# Fitting a helical minibinder to a PadR domain

The chemical problem at this site is a mixed surface. Aromatic and greasy side chains lie among acids, bases and glycines with exposed backbone, so a binder has to cover the nonpolar groups without stranding the polar ones. The target is the transcription regulator PadR N-terminal domain-containing protein from Balneolaceae, and the binder has 83 residues, with two helices facing it.

Target sequence: MKLLTRTEEFILLAVWKLRDDAYSIPIQEKLNEITDKDWSLGGIYMPLERLEKRGFLKSQLSDSTPERGGRQKRIYSLTPSGKEALHHAYEVQQAIWQGVPQLLFGGN

Starting binder: SEEEKKIIKKIAKAIKNFRVDKAEFRAALKSLIKDLREVLEDEDGDEEDAKEKLKVIIRHIRDFRIIYETFVKRVAELLEALQ

The two are predicted to dock like this:
Amino acid sequence: MKLLTRTEEFILLAVWKLRDDAYSIPIQEKLNEITDKDWSLGGIYMPLERLEKRGFLKSQLSDSTPERGGRQKRIYSLTPSGKEALHHAYEVQQAIWQGVPQLLFGGN
Amino acid sequence: SEEEKKIIKKIAKAIKNFRVDKAEFRAALKSLIKDLREVLEDEDGDEEDAKEKLKVIIRHIRDFRIIYETFVKRVAELLEALQ
């Protein structure tokens, strides 16, 4: 399984955290929050399209809800493959950090 | 009548929502076109990257077409109910 880039990981997690309200503006806001960085909408749409093409996300133009101001939005959600890719990234991160905090940060 | 006033208010709300949808579409399209232009103006610009950005623009246009068609259908239904 090919390892997610940092950007891909952040976007998949942002989509997951937003549940059924994962469309462009909330995704942008969540990414800004997570990364302490100003993402452009164009910068959001491109990775979303690529991750959907790779089968990690799916989307559809959804019906309006009060949370979206009563308007239709393209809603993204994780696929099983996207969840599996996140799980793999998490496992690699744990392996890389094994033993590091004790030796690097505190020597306990 | 009270029923007719209610329908007119629903039409007004549909129009207001569509105006917001149109404004958001224009803003998103402007951002996407800016990104495409930057790739095209870059001497080392990647032709495949430009193609991908164009595909995103096309999807955005198609989504707005659906939003427009939904708006027209809703107004037509409300106008028929006003009869």

All structures and outcomes here are computed, with nothing measured at the bench. Each step changes the incumbent, meaning the best design so far, and is compared with it.

## 1. I67K

I67K is predicted to weaken binding sharply. Binder I67, on helix 2, only grazes target Q72, and with lysine there the complex has no reliable placement. So slight a contact does not explain the loss.

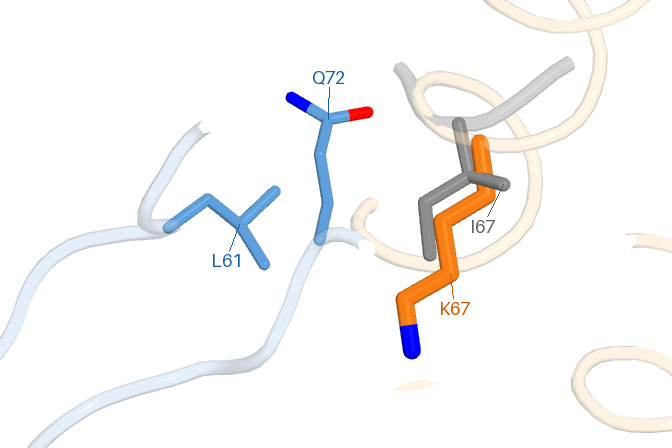
I67K near target L61 and Q72, with the old side chain gray, the new one orange and target residues blue. These views use one predicted model apiece and draw its polar contacts as dashes; the discussion ignores those that don't recur across predictions.

## 2. K53E/V56T

K53E/V56T is computed to be strongly unfavorable. On helix 2, binder K53 rests against target M46, while V56 touches target Y45, M46 and E49. The variant does not dock convincingly. Adding an acid and a hydroxyl over this partly nonpolar patch may be costly, but their effects cannot be separated.

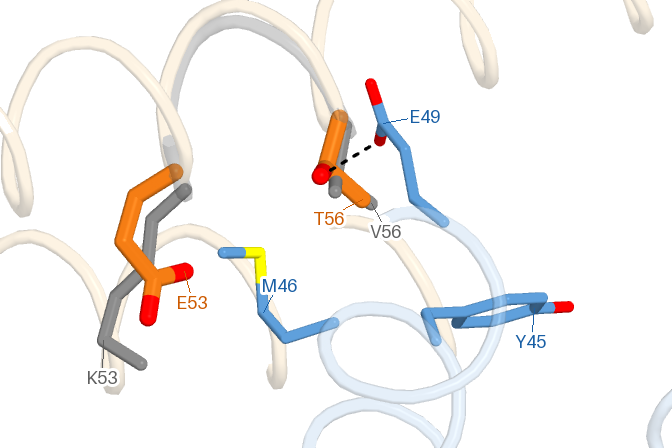
K53E/V56T beside target Y45, M46 and E49.

## 3. D63Y

A large predicted loss of binding follows D63Y. Binder D63 forms a salt bridge from helix 2 to target R74, on a strand. Tyrosine removes the charge and adds bulk, either of which could explain why the binder's position becomes uncertain.

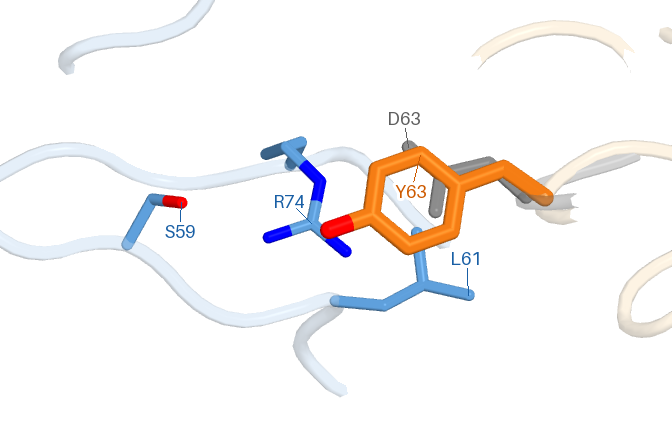
D63Y laid onto the earlier design's pose, with target S59, L61 and R74.

## 4. N17Q

N17Q is computed to be unfavorable. Binder N17, on helix 1, leans against target loop residue R71. The longer glutamine keeps that contact and adds a hydrogen bond to the backbone of target G69, so the contacts do not account for the decline.

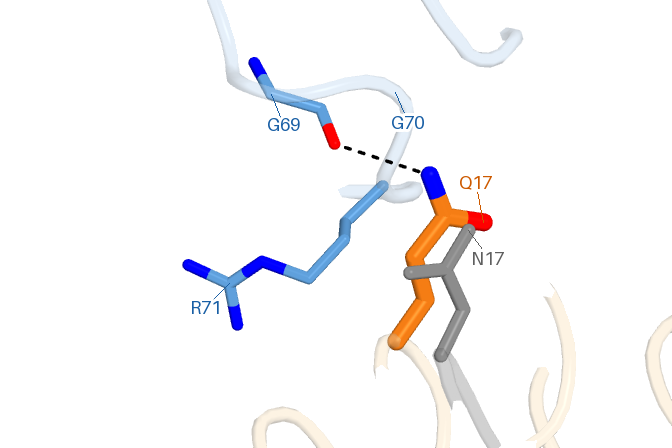
N17Q with target G69, G70 and R71.

## 5. T70Y

With T70Y, binding is predicted to weaken. Binder T70, on helix 2, both touches and hydrogen-bonds to target Q72, and the variant has no dependable docking. Tyrosine also carries a hydroxyl, but probably holds it too far out to serve the same partner.

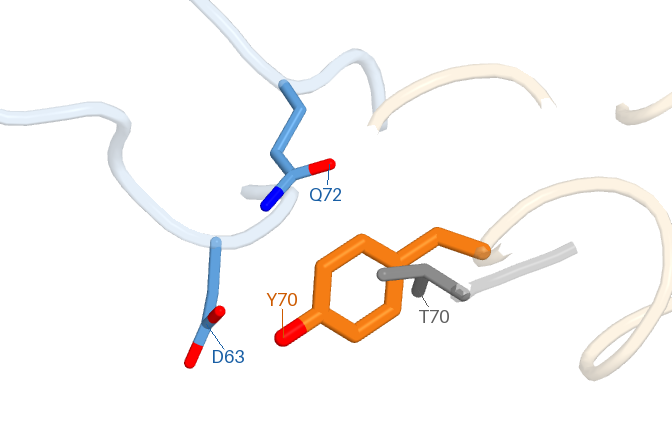
T70Y near target D63 and Q72.

## 6. R59W

R59W is predicted to weaken binding greatly. From helix 2, binder R59 forms salt bridges with target E49 and E52, hydrogen-bonds to target S59 and lies along target R74 despite their like charge. Tryptophan cannot pair with the acids, a likely reason that no trustworthy complex emerges.

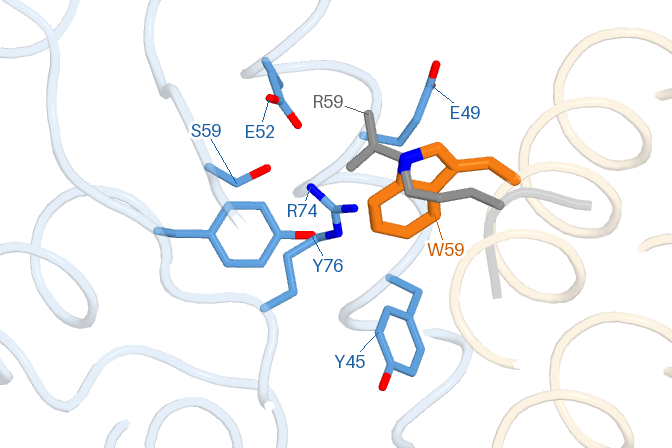
R59W among target Y45, E49, E52, S59, R74 and Y76.

## 7. V20I/H60F

The pair V20I/H60F is computed to be unfavorable. Binder position 20, on helix 1, still touches target R71, and position 60, on helix 2, still touches target Y45. Both become more hydrophobic without gaining partners, and the contacts leave unclear which is responsible.

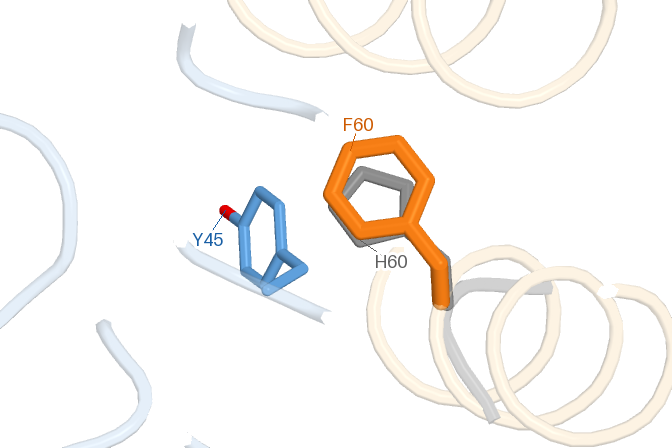
H60F against target Y45.

## 8. A28Y/R59L

For A28Y/R59L the computed effect is very unfavorable, and the binding geometry is unresolved. Binder A28, on helix 1, sits against target Y45, where a ring may not fit. Leucine also gives up the salt bridges of binder R59. Either could be enough.

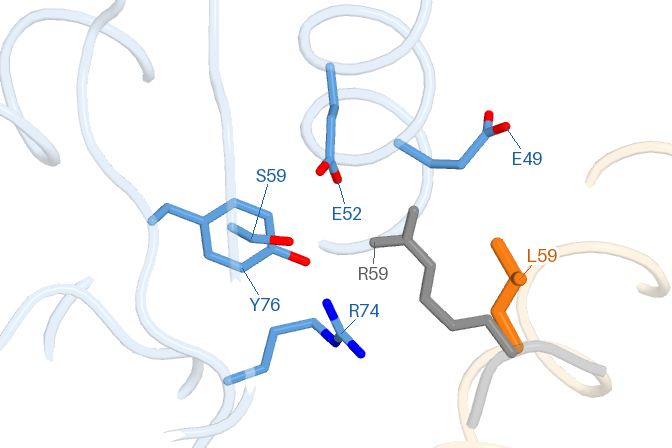
R59L with target E49, E52, S59, R74 and Y76.

## 9. R59N/D63Y

Predicted binding weakens steeply with R59N/D63Y. The binder loses the charges that pair with target E49, E52 and R74, and it finds no settled position. D63Y is very damaging alone, so this says little about asparagine at 59.

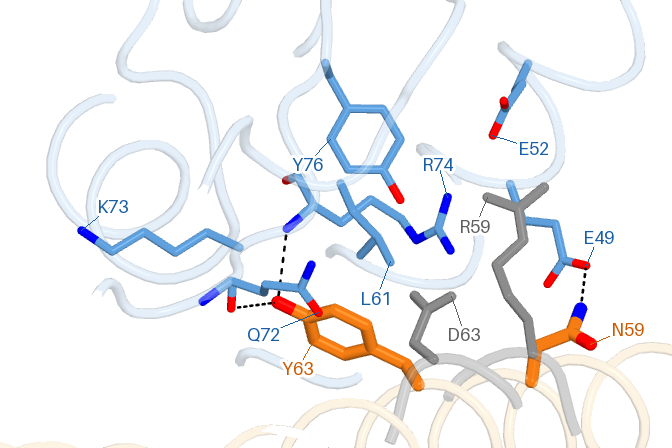
R59N/D63Y among target E49, E52, L61, Q72, K73, R74 and Y76.

## 10. N17V/R59H

N17V/R59H is predicted to weaken binding. Valine keeps target R71 and adds contact with G70. Histidine trades the arginine's network for a hydrogen bond to target E49. Elsewhere, binder D63 gains packing with target R74, while binder D21 loses its salt bridge to target R71. The changes are not isolated, but the pattern suggests that position 59 needs arginine's reach and charge.

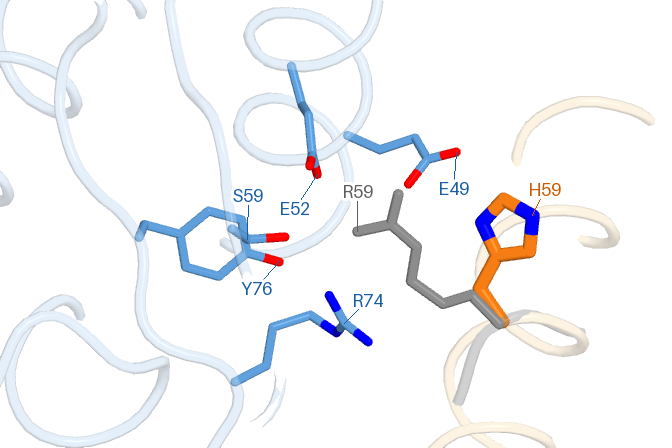
R59H with target E49, E52, S59, R74 and Y76.

## 11. H60N

H60N is predicted to strengthen binding. Histidine simply lies against target Y45, whereas asparagine keeps that contact and adds a hydrogen bond. A compact amide plausibly suits the polar side of tyrosine, something the phenylalanine of step 7 cannot offer. This variant becomes the incumbent.

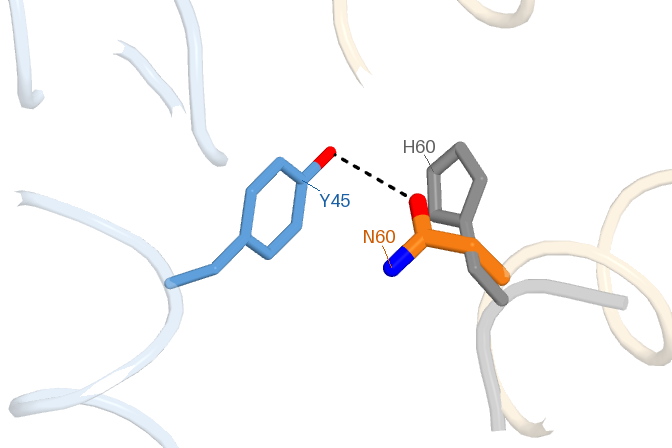
H60N beside target Y45.

## 12. S31W

S31W is computed to be highly unfavorable. Binder S31, on helix 1, touches target L41 and hydrogen-bonds to the backbone of target G42. Such a close approach probably leaves no room for an indole, and the variant cannot be placed with confidence.

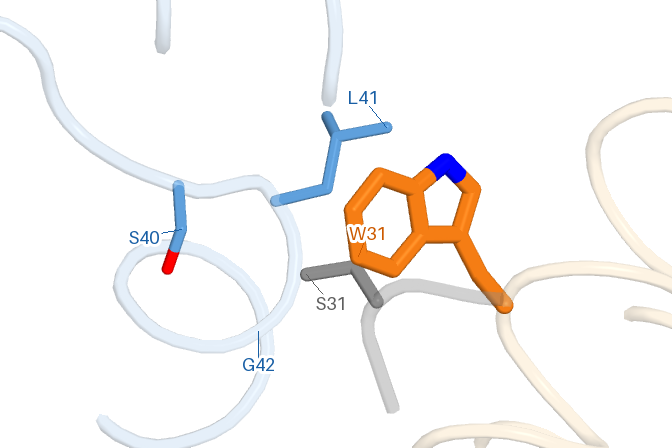
S31W laid onto the earlier design's pose, with target S40, L41 and G42.

## 13. K53Y

The computed effect of K53Y is favorable. Binder K53 touches target M46 but sits near the like charge of target R50. Tyrosine keeps the methionine contact and removes that repulsion, and aromatic rings generally pair well with sulfur. Binder E52 now meets target M46, while binder V56 loses it. Given step 2, a neutral ring may matter more than merely losing the positive charge. K53Y joins H60N in the incumbent.

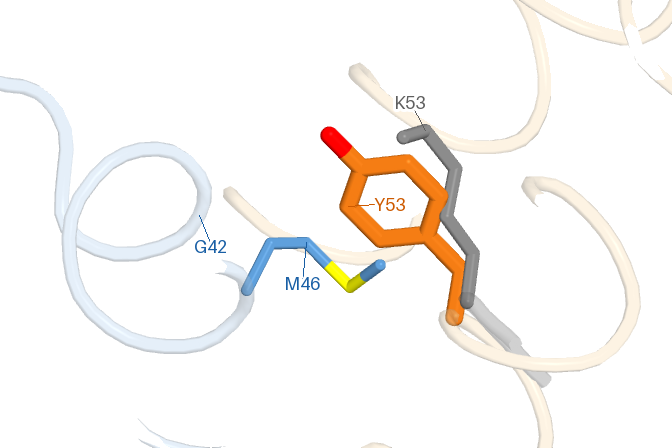
K53Y near target G42 and M46.

## 14. E52M/A76K

E52M/A76K leaves predicted binding about the same. Binder E52, on helix 2, touches target M46 and forms a salt bridge with target R50. Methionine exchanges that bridge for packing across target M46, E49 and R50, perhaps an even trade. Binder D49 gains target M46, and binder A28 loses target Y45. Position 76 has no lasting target contact either way. Neither change is kept.

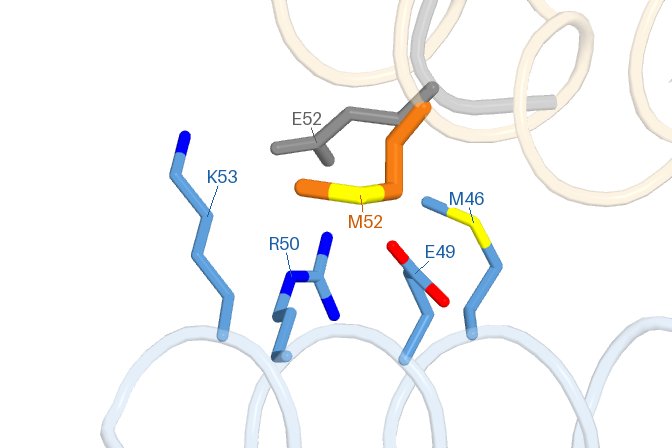
E52M among target M46, E49, R50 and K53.

## 15. N17Y/A28V

N17Y/A28V is computed to be unfavorable. Tyrosine touches target G69 and R71 but lacks the G69 backbone hydrogen bond that binder N17 makes in this incumbent. Valine reaches target L41 as well as Y45. Meanwhile, binder V20 loses target R71, and binder S31 loses its packing and backbone hydrogen bond with target L41. The added bulk may displace helix 1, though neither change is isolated.

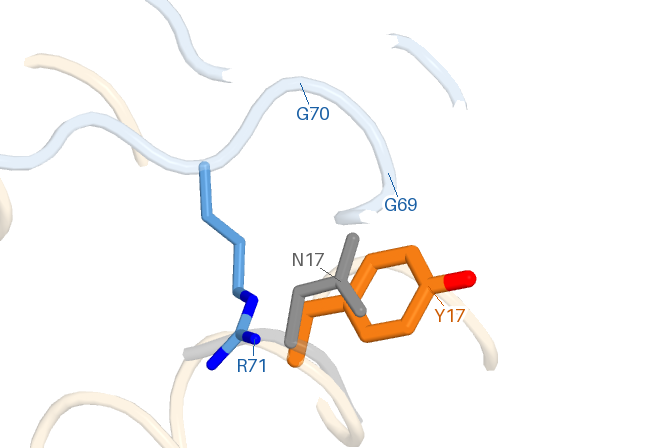
N17Y with target G69, G70 and R71.

## 16. D21S/V56I

Binding is predicted to strengthen with D21S/V56I. On helix 1, serine replaces the aspartate's salt bridges to target R71 and K73 with a hydrogen bond to R71. Isoleucine keeps target Y45 and E49 and regains M46, plausibly filling that patch better than valine.

Binder E52 also gains a salt bridge to target K53. The binder loses the N17 hydrogen bond to target G69, the E24 bridge to target K73 and the N60 packing with target Y45. Credit belongs to the pair, and both enter the incumbent.

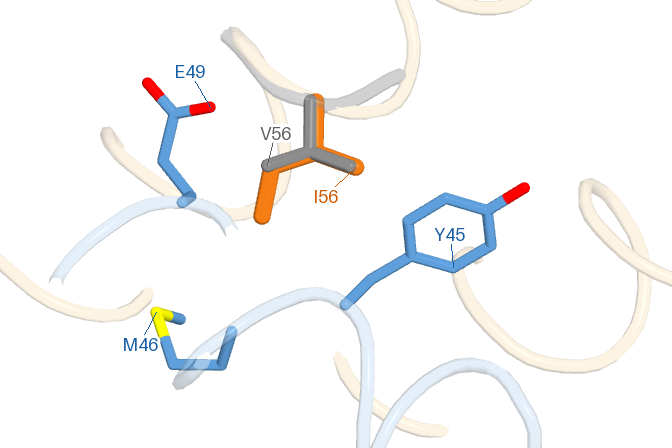
V56I against target Y45, M46 and E49.

## 17. V75I

V75I is computed to be roughly neutral. Neither side chain at this helix 2 position keeps a contact with the target, which is consistent with the lack of effect. The incumbent stands.

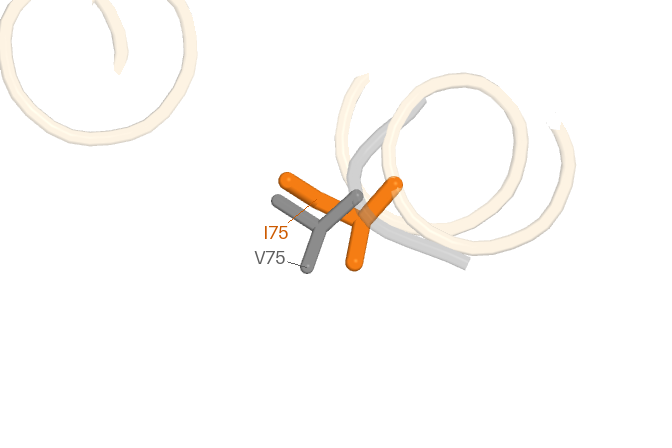
V75I, with no target residue close enough to be drawn.

## What the predictions favor

The best design comes from step 16 and carries D21S/K53Y/V56I/H60N. It is predicted to bind far more strongly than the start, with a confidently modelled interface.

Final binder: SEEEKKIIKKIAKAIKNFRVSKAEFRAALKSLIKDLREVLEDEDGDEEDAKEYLKIIIRNIRDFRIIYETFVKRVAELLEALQ

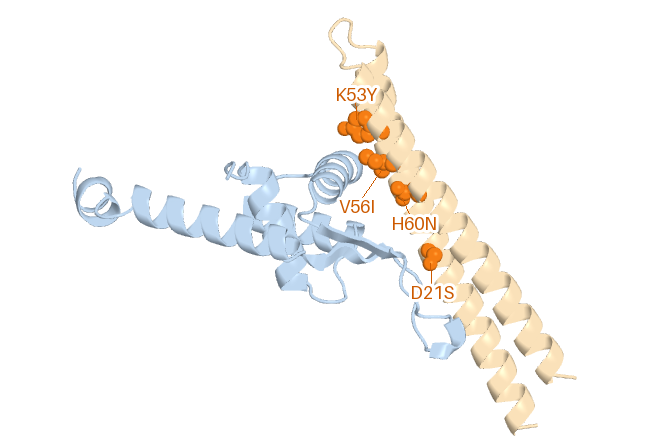
The final complex, with the target pale blue, the binder pale orange and side chains that differ from the start as orange spheres.

Over target Y45 and M46, the predictions favor an aromatic ring at binder position 53 and a small hydrogen-bonding amide at 60. Isoleucine at 56 is supported only together with serine at 21, which faces target R71.

Beside this patch, they favor complementary charges: binder R59 toward target E49 and E52, with the E52 bridge persisting in the final design, and binder D63 toward target R74. Binder E52 pairs with target R50 and K53 but appears more replaceable.

Toward the edges, they favor keeping binder S31 at the target L41 and G42 backbone, N17 by target R71, and I67 and T70 by target Q72. Small A28 also looks preferable, though it is never changed alone.

The changes to avoid are large rings at binder positions 31, 63 and 70, loss of arginine at 59, lysine at 67, and an acid at 53 combined with threonine at 56.